# Fitting a nanobody to a ribonuclease P protein

The surface this nanobody covers on the ribonuclease P protein component from Magnetovibrio sp. is built from helices, neighbouring strands and a stretch near the N-terminus. It mixes hydrophobic side chains with charged and polar ones.

Target sequence: MPTVQSNSVTITRLKRRSDFVSITRRGQKWATPGLVLQSHRRKGAETTSRDGIRVGFTVTKKVGNAVIRNRARRRLKAVAGDIIATHGQDLTDYVLIGRAGTLKRPYALLVSDLKTAMQRLNAYRA

Starting nanobody: DVQLVESGGGLVQPGGSLRLSCAASESIFIGHSTAWYRQGPGEQRELVAVIFQEGGTNYADSVKGRFTISRDNAKNMVYLLMSNLRPEDTAVYYCNRIFIEPWGQGTQVTVSS

Computed backbone of the complex, before any changes:
């Protein structure tokens, strides 16, 4: 088991649609009651950027109107900021996808959902 | 929504020290990560230091050993103690939770002889 330094790598937002499409195609996903997590570890030509950990957020239109989706997105951003900042793997893309349950699920359970999904995708750094 | 207000910036000579403060309108620091960022002229905003929900800390390599982030839950404050300041530390400093918007006004730190 490697000895790992504290997570001081760069953490940035995924913004481009092409990046989201690539992660969907190349990555893995895990569904939980409060969110779906996608992850993809970047390799080779994909690592020409110094963007360390990248995190994206989407909420399907089925969740609600724009106000409801923005509230769900804000909850996803909060849980990602608390967990991926500590436990994210370098050179890894994460996409958190909001679901109907994202708004109502207690925050502690959203935290547990994200940790579980990261562990199941082998994208959790202890 | 909770508003975060930065203060404590100023003009300081190289090698000097400053303590920045991040005040919140309500008790939001317990149970959440809080970070300091900075943005120099013409540069992108960068993460400088983070204090995690459980109390652990982490720092950008450029400030490690010189800056200390801390939290005072009783006063509902997060601090950044900056020591041995260098001209390249000149920036507007912001506190926020990671990924959360909007940003506050920030506090200017200028390190100049």
């Amino acid at each position: 088991m490697p000895t790992v330094q504290s997570n001081s790598v760069t953490i940035t937002r995924l913004k481009r649609r092409s990046d989201f499409v690539s992660i969907t195609r190349r990555g893995q996903k895990w569904a939980t009651p409060g969110l779906v997590l996608q992850s993809h570890r970047r390799k080779g030509a994909e690592t020409t950027s110094r963007d360390g950990i990248r995190v994206g957020f989407t909420v399907t239109k089925k969740v609600g109107n724009a106000v409801i989706r923005n509230r769900a997105r804000r909850r996803l951003k909060a849980v990602a900021g608390d967990i991926i900042a500590t436990h994210g793997q370098d050179l890894t893309d994460y996409v958190l996808i909001g679901r109907a349950g994202t708004l109502k699920r207690p925050y502690a359970l959203l935290v547990s959902d994200l940790k579980t999904a990261m562990q199941r995708l082998n994208a959790y750094r202890a | 929504d909770v508003q975060l207000v930065e203060s404590g910036g100023g003009l300081v000579q190289p090698g000097g020290s400053l303590r920045l403060s991040c005040a919140a309108s309500e008790s939001i620091f317990i149970g959440h990560s809080t970070a300091w960022y900075r943005q120099g002229p013409g540069e992108q905003r960068e993460l400088v230091a983070v204090i995690f929900q459980e109390g652990g800390t982490n720092y950008a390599d450029s400030v490690k050993g010189r800056f200390t982030i801390s939290r005072d839950n009783a006063k509902n404050m997060v601090y950044l103690l900056m020591s041995n300041l260098r001209p390249e530390d000149t920036a507007v400093y912001y506190c926020n939770r990671i990924f959360i918007e909007p940003w506050g006004q920030g506090t200017q730190v200028t390190v100049s002889s």

Residues are numbered sequentially along each chain, without an antibody numbering scheme, and every replacement was made in the nanobody. All structures, and all gains, losses and ties, are computational estimates rather than measurements.

## N58Y and F99D

The nanobody's N58, in CDR2, hydrogen-bonded to the backbone of target N7. Its F99, in CDR3, nestled among target I11, R13, V55, F57, K77, A80 and G81.

With N58Y and F99D, predicted affinity fell far below that of the starting design, and the variant could not be placed reliably on the target. Burying a charged aspartate in a largely hydrophobic pocket is probably costly, though the tyrosine may have contributed.

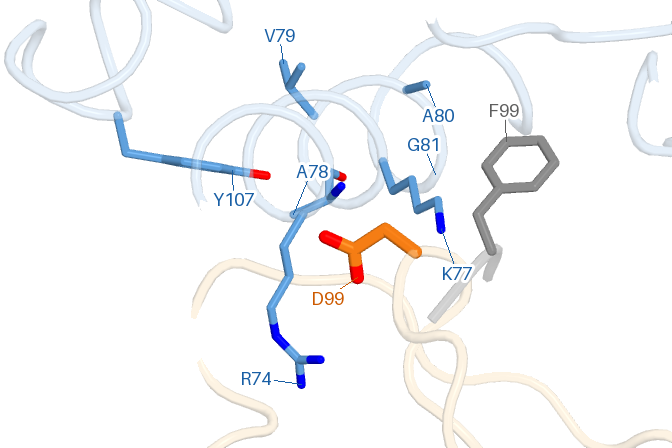
F99D laid onto the earlier design's pose near target K77, A80 and G81, with the old side chain gray, the new one orange and target residues blue. Dashes in these pictures mark polar contacts in a single prediction; the text follows the consensus of the predictions, so the two can differ.

## S33R and R97P

Both nanobody residues engaged target D82: S33 in CDR1 through a backbone hydrogen bond, and R97 in CDR3 through a salt bridge.

Compared with the starting design, the binder carrying S33R and R97P showed a large predicted loss of affinity. Its position on the target was uncertain. Proline cannot form the salt bridge and constrains the backbone, and an arginine at 33 was apparently no substitute.

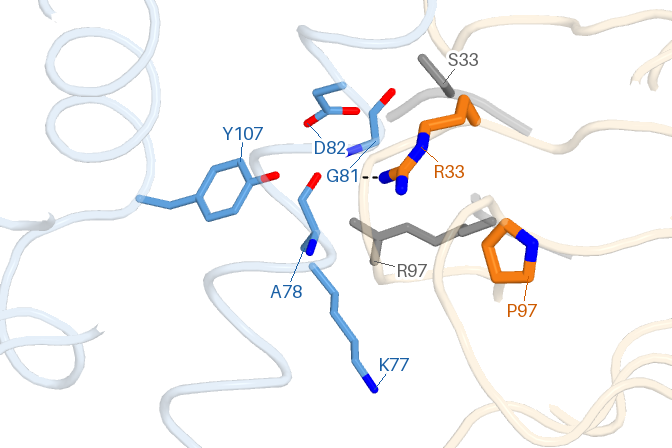
S33R and R97P near target G81, D82 and Y107.

## H32F and F99V

The nanobody's H32, in CDR1, hydrogen-bonded to target D82 and rested against Y107, while F99 occupied its pocket.

The H32F and F99V variant was predicted to bind far less readily than the starting design. No dependable binding arrangement emerged. Phenylalanine lacks histidine's hydrogen-bonding nitrogens, and valine reaches much less far than phenylalanine, so either replacement could have been responsible.

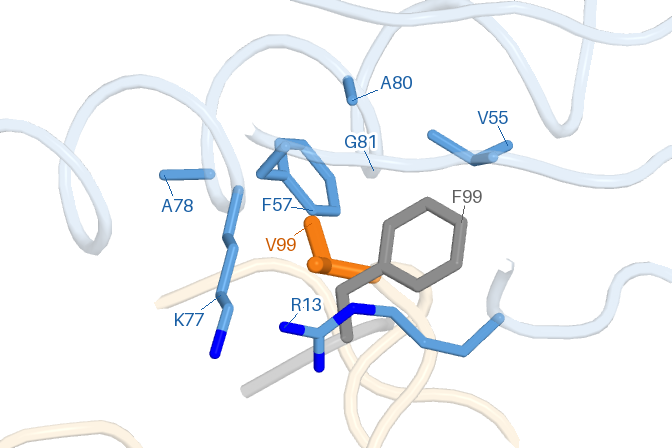
F99V with target V55, F57, A80 and G81.

## N58Y and F99W

This pair again replaced the asparagine touching target N7 and the phenylalanine beside target V55 and F57.

When N58Y and F99W were introduced, the modelled complex was much weaker than the starting one, with no trustworthy geometry. Tryptophan is aromatic too, but its double ring may be too large for the pocket. N58Y again clouded the interpretation.

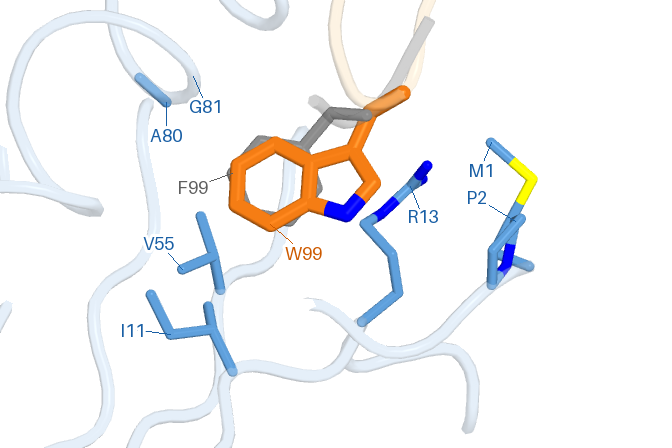
F99W with target I11, R13, V55 and A80.

## S33K and F99I

Here the replacements fell on S33, whose backbone bonded to target D82, and on the pocket residue F99.

For S33K with F99I, computed affinity dropped steeply from the starting design, and the binding mode was unresolved. Isoleucine is hydrophobic but branched, which suggests that shape matters in the pocket. A long lysine might also have crowded the area around D82.

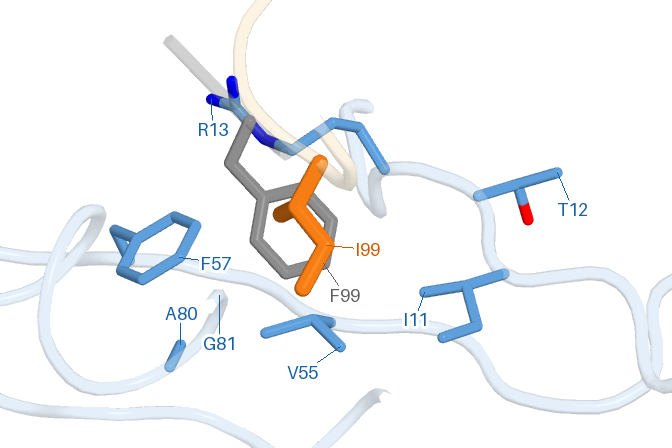
F99I with target I11, V55, F57 and A80.

## H32R and F99W

H32 had linked the nanobody to target D82 and Y107, and F99 had lain between the target's strands and helix.

Against the starting design, the binder with H32R and F99W suffered a large loss in predicted affinity and found no convincing position. Tryptophan had now fared badly with different partners, strengthening the suspicion of a poor fit without proving it. The starting design remained the best so far.

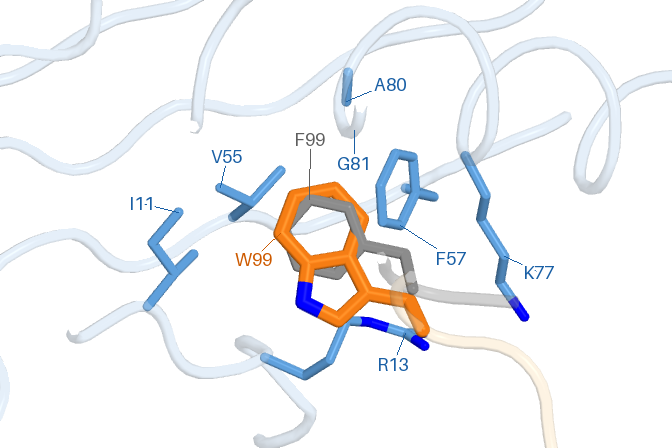
F99W with target R13, F57, K77 and G81.

## S33T and N58R

The nanobody's S33 bonded through its backbone to target D82, and N58 touched target N7.

The S33T and N58R variant was predicted to bind far more readily than the starting design. It became the best design so far, and both replacements were carried forward.

T33 kept the backbone bond, while R58 lay against target V9. Elsewhere, nanobody V50 met target V9, Q53 met D82 and I98 met I11. This broader contact may explain the gain, despite R58 sitting near the likewise positive target R125. Neither replacement could be credited alone.

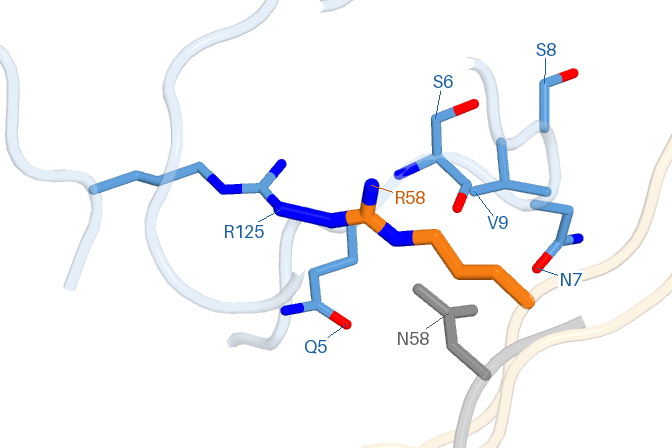
N58R with target N7, S8, V9 and R125.

## F52W and Y59L

In CDR2, F52 rested on target A85 and T86, while Y59 only grazed target N7, S8 and V9.

Once F52W and Y59L were introduced, the modelled complex was weaker than that of the best design so far. W52 touched only T86, and L59 made no lasting contact. The recently gained contacts of nanobody V50, Q53 and I98 disappeared, suggesting that the bulkier ring or the loss of tyrosine had shifted the binder.

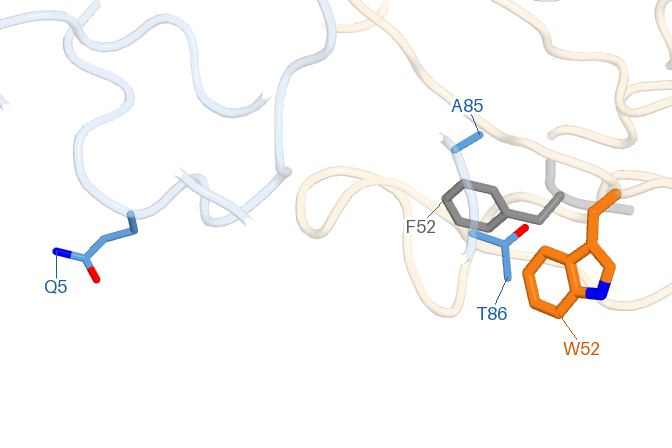
F52W with target Q5, A85 and T86.

## R97Y and I100V

In CDR3, R97 formed the salt bridge with target D82, and I100 lay against target K77 and A78.

With R97Y and I100V, predicted affinity sank well below the best design so far, by a large margin, and no reliable placement was found. As with proline earlier, removing the positive charge opposite D82 was a plausible cause. The shorter valine may also have lost contact with the helix.

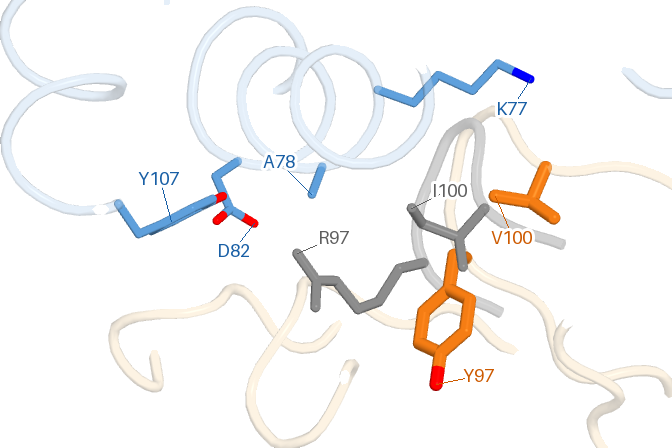
R97Y and I100V near target K77, A78, D82 and Y107.

## T33R and R58Y

The nanobody's T33 held the backbone bond to target D82, and R58 leaned on target V9.

Relative to the best design so far, the binder carrying T33R and R58Y showed a severe predicted loss of affinity. Its orientation was uncertain. Long, positive residues at 33 and tyrosine at 58 had each appeared only in poorly scoring pairs, so both were suspect, even though D82 might seem to invite a positive neighbour.

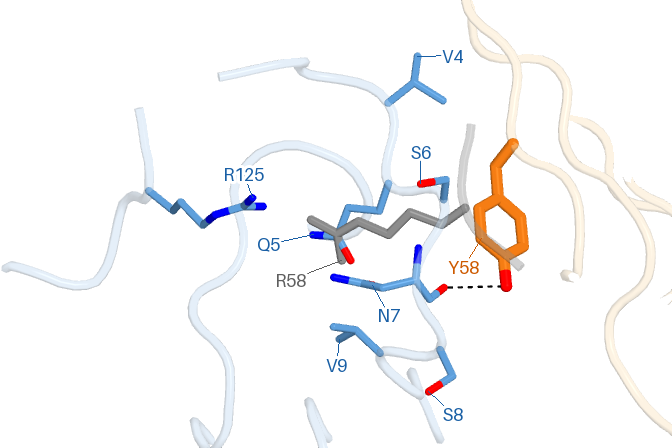
R58Y with target N7, S8, V9 and R125.

## F52A and I100M

The nanobody's F52 covered target A85 and T86, and I100 touched target K77 and A78.

The F52A and I100M variant was predicted to bind more readily than the best design so far. It took over that role, with both replacements carried forward.

A52 touched only T86, while M100 reached target R74 as well as K77 and A78. Nanobody R58 gained a hydrogen bond to the backbone of target A85, and R97 gained one to Y107. Framework residue L47 met target I11 as I98 left it. Flexible methionine may suit the helix surface, and losing the ring may have let CDR2 settle, but their effects were not separated.

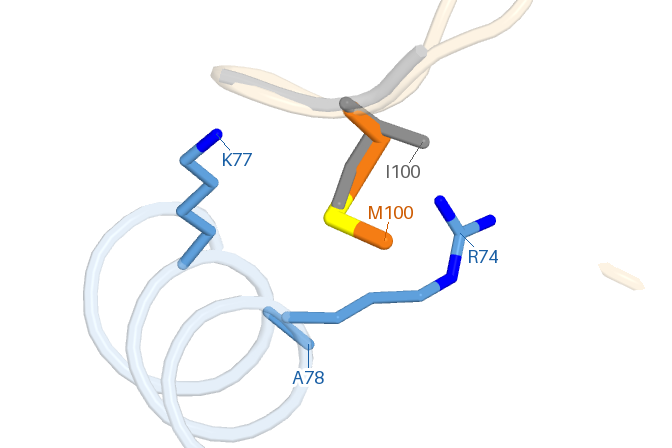
I100M with target R74, K77 and A78.

## R58N and F99L

R58 now touched target V9 and bonded to the backbone of A85, while F99 still filled its pocket.

When R58N and F99L were introduced, the modelled complex was far weaker than that of the best design so far. N58 kept V9 but lost the bond. L99 retained target R13, V55 and A80 while giving up I11, F57, K77 and G81. Nanobody L47 also left I11, and E101 lost its backbone bond to target R74. An underfilled pocket probably added to the cost of losing the arginine.

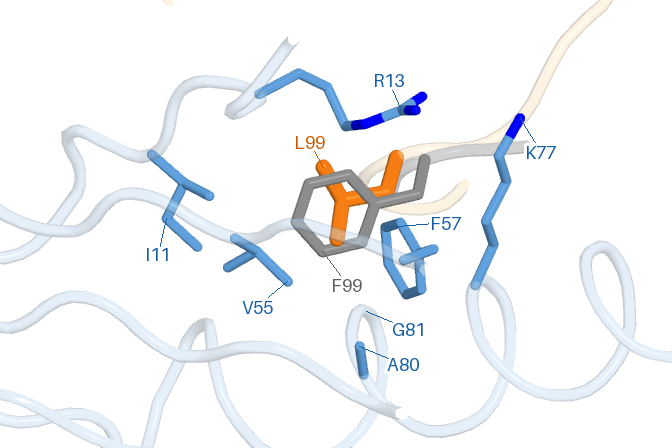
F99L with target I11, R13, V55, F57 and A80.

## V50I and M100W

V50, in CDR2, touched target V9, and M100 stretched along target R74, K77 and A78.

For V50I with M100W, computed affinity declined from the best design so far. I50 contacted A85 instead of V9, and W100 kept only A78. The hydrogen bonds from nanobody R97 to Y107 and from E101 to R74 vanished. A rigid tryptophan may follow this helix less well than methionine, although V50I could share the blame.

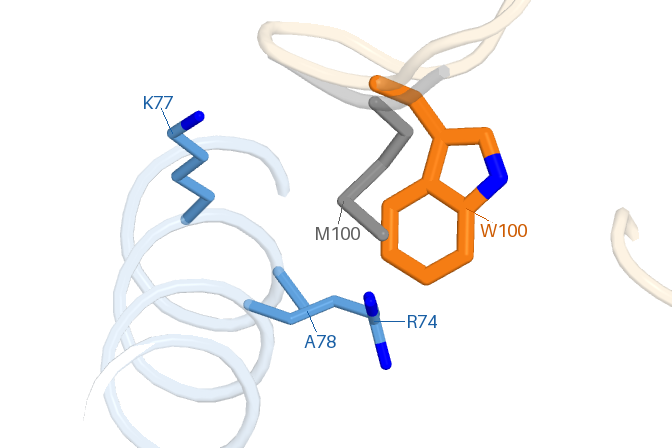
M100W with target R74, K77 and A78.

## Q53L and R58K

Q53, in CDR2, rested against target D82, while R58 reached target V9 and the backbone of A85.

Compared with the best design so far, the binder carrying Q53L and R58K showed about the same predicted affinity and was not carried forward. L53 still touched D82. K58 lay against V9 and T86 and bonded to the T86 backbone, still near R125. Nanobody E54 gained a hydrogen bond to target H87, while R97 lost its bond to Y107. Lysine appeared able to do much of arginine's job.

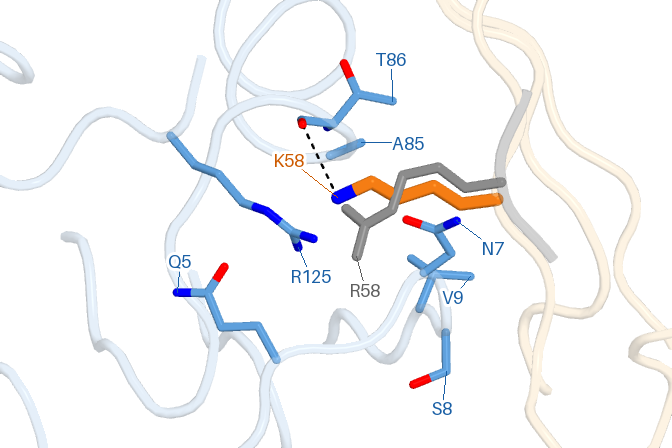
R58K with target V9, A85, T86 and R125.

## Q53S and I98V

The nanobody's Q53 touched target D82, and I98, in CDR3, sat over target G81.

The Q53S and I98V variant was predicted to bind about as readily as the best design so far, which stayed in place. S53 made no steady contact, and V98 still covered G81. Nanobody R58 added contact with target R125 and a bond to the G88 backbone, and D61 bonded to target S8. Either the trimmed atoms mattered little or the new contacts compensated.

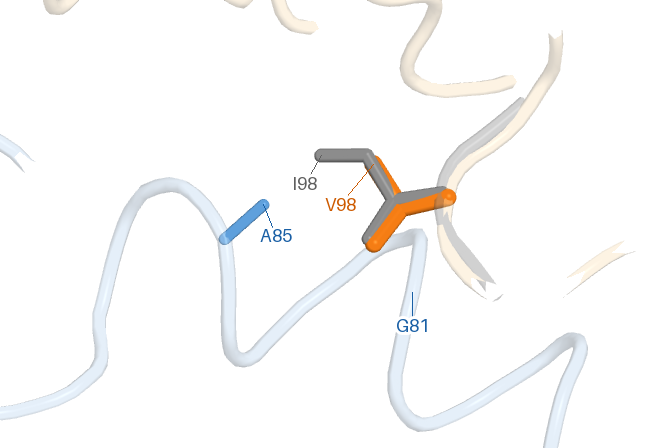
I98V with target G81 and A85.

## E54R and E101Q

E54, in CDR2, only brushed target H87, while E101, in CDR3, bonded through its backbone to target R74.

With E54R and E101Q introduced, the modelled complex was about as tight as that of the best design so far, and neither was kept. R54 found no lasting partner. Q101 preserved the backbone bond, which needs no side-chain charge. New hydrogen bonds from nanobody Y59 to target N7, and from D61 and K64 to S8, brought no clear benefit.

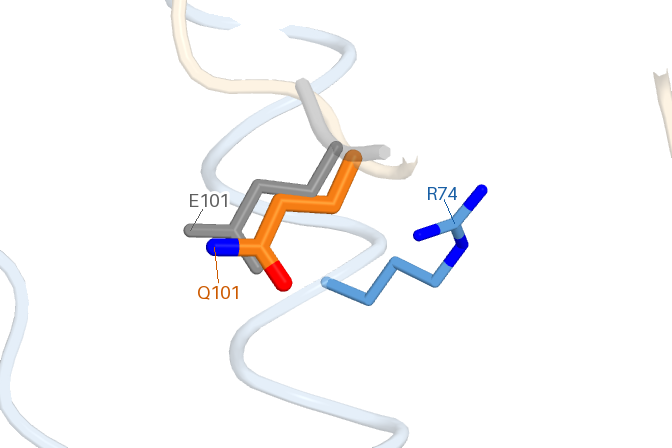
E101Q with target R74.

## A52L and Q53N

The nanobody's A52 touched target T86, and its neighbour Q53 touched target D82.

For A52L with Q53N, predicted affinity stayed roughly level with the best design so far, so the pair was not adopted. L52 reached both A85 and T86, and D61 bonded to target S8. Meanwhile N53 lost steady contact, T33 no longer nestled against D82, and R97 lost its bond to Y107. These changes may have cancelled out, but position 52 evidently had room for more than alanine.

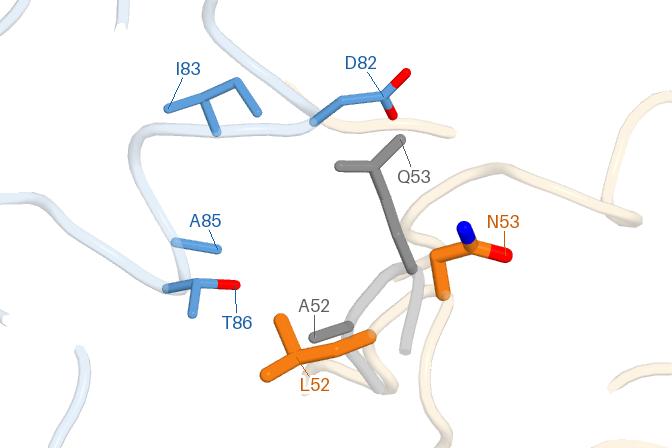
A52L and Q53N near target D82, A85 and T86.

## The overall best design

The best design carried S33T, F52A, N58R and I100M. Its predicted binding was far stronger than the starting design's, and its interface was modelled with confidence.

Final nanobody: DVQLVESGGGLVQPGGSLRLSCAASESIFIGHTTAWYRQGPGEQRELVAVIAQEGGTRYADSVKGRFTISRDNAKNMVYLLMSNLRPEDTAVYYCNRIFMEPWGQGTQVTVSS

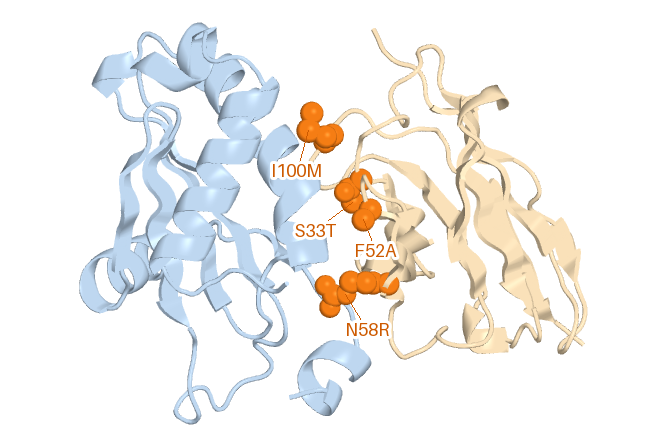
The whole final complex, with the target pale blue, the binder pale orange and side chains that differ from the start as orange spheres.

## What this target wants from a binder

The predictions favor phenylalanine at nanobody position 99, filling the pocket around target I11, V55, F57 and A80. Every variant that changed it did far worse, though always with a second replacement. They also favor surrounding target D82 with H32, a small residue such as threonine at 33, and the salt-bridging R97.

Around that core, the models favor flexible methionine at 100 along target R74, K77 and A78. At 58 they favor arginine or lysine, long enough to touch target V9 and bond to the backbone at A85 or T86. Alanine or leucine suited 52, while 53, 54, 98 and 101 tolerated the replacements tried.

Since all replacements came in pairs, the warnings are inferences. The predictions argue for avoiding tryptophan at 52, 99 and 100, tyrosine at 58, long positive side chains at 33, and loss of the charge at 97.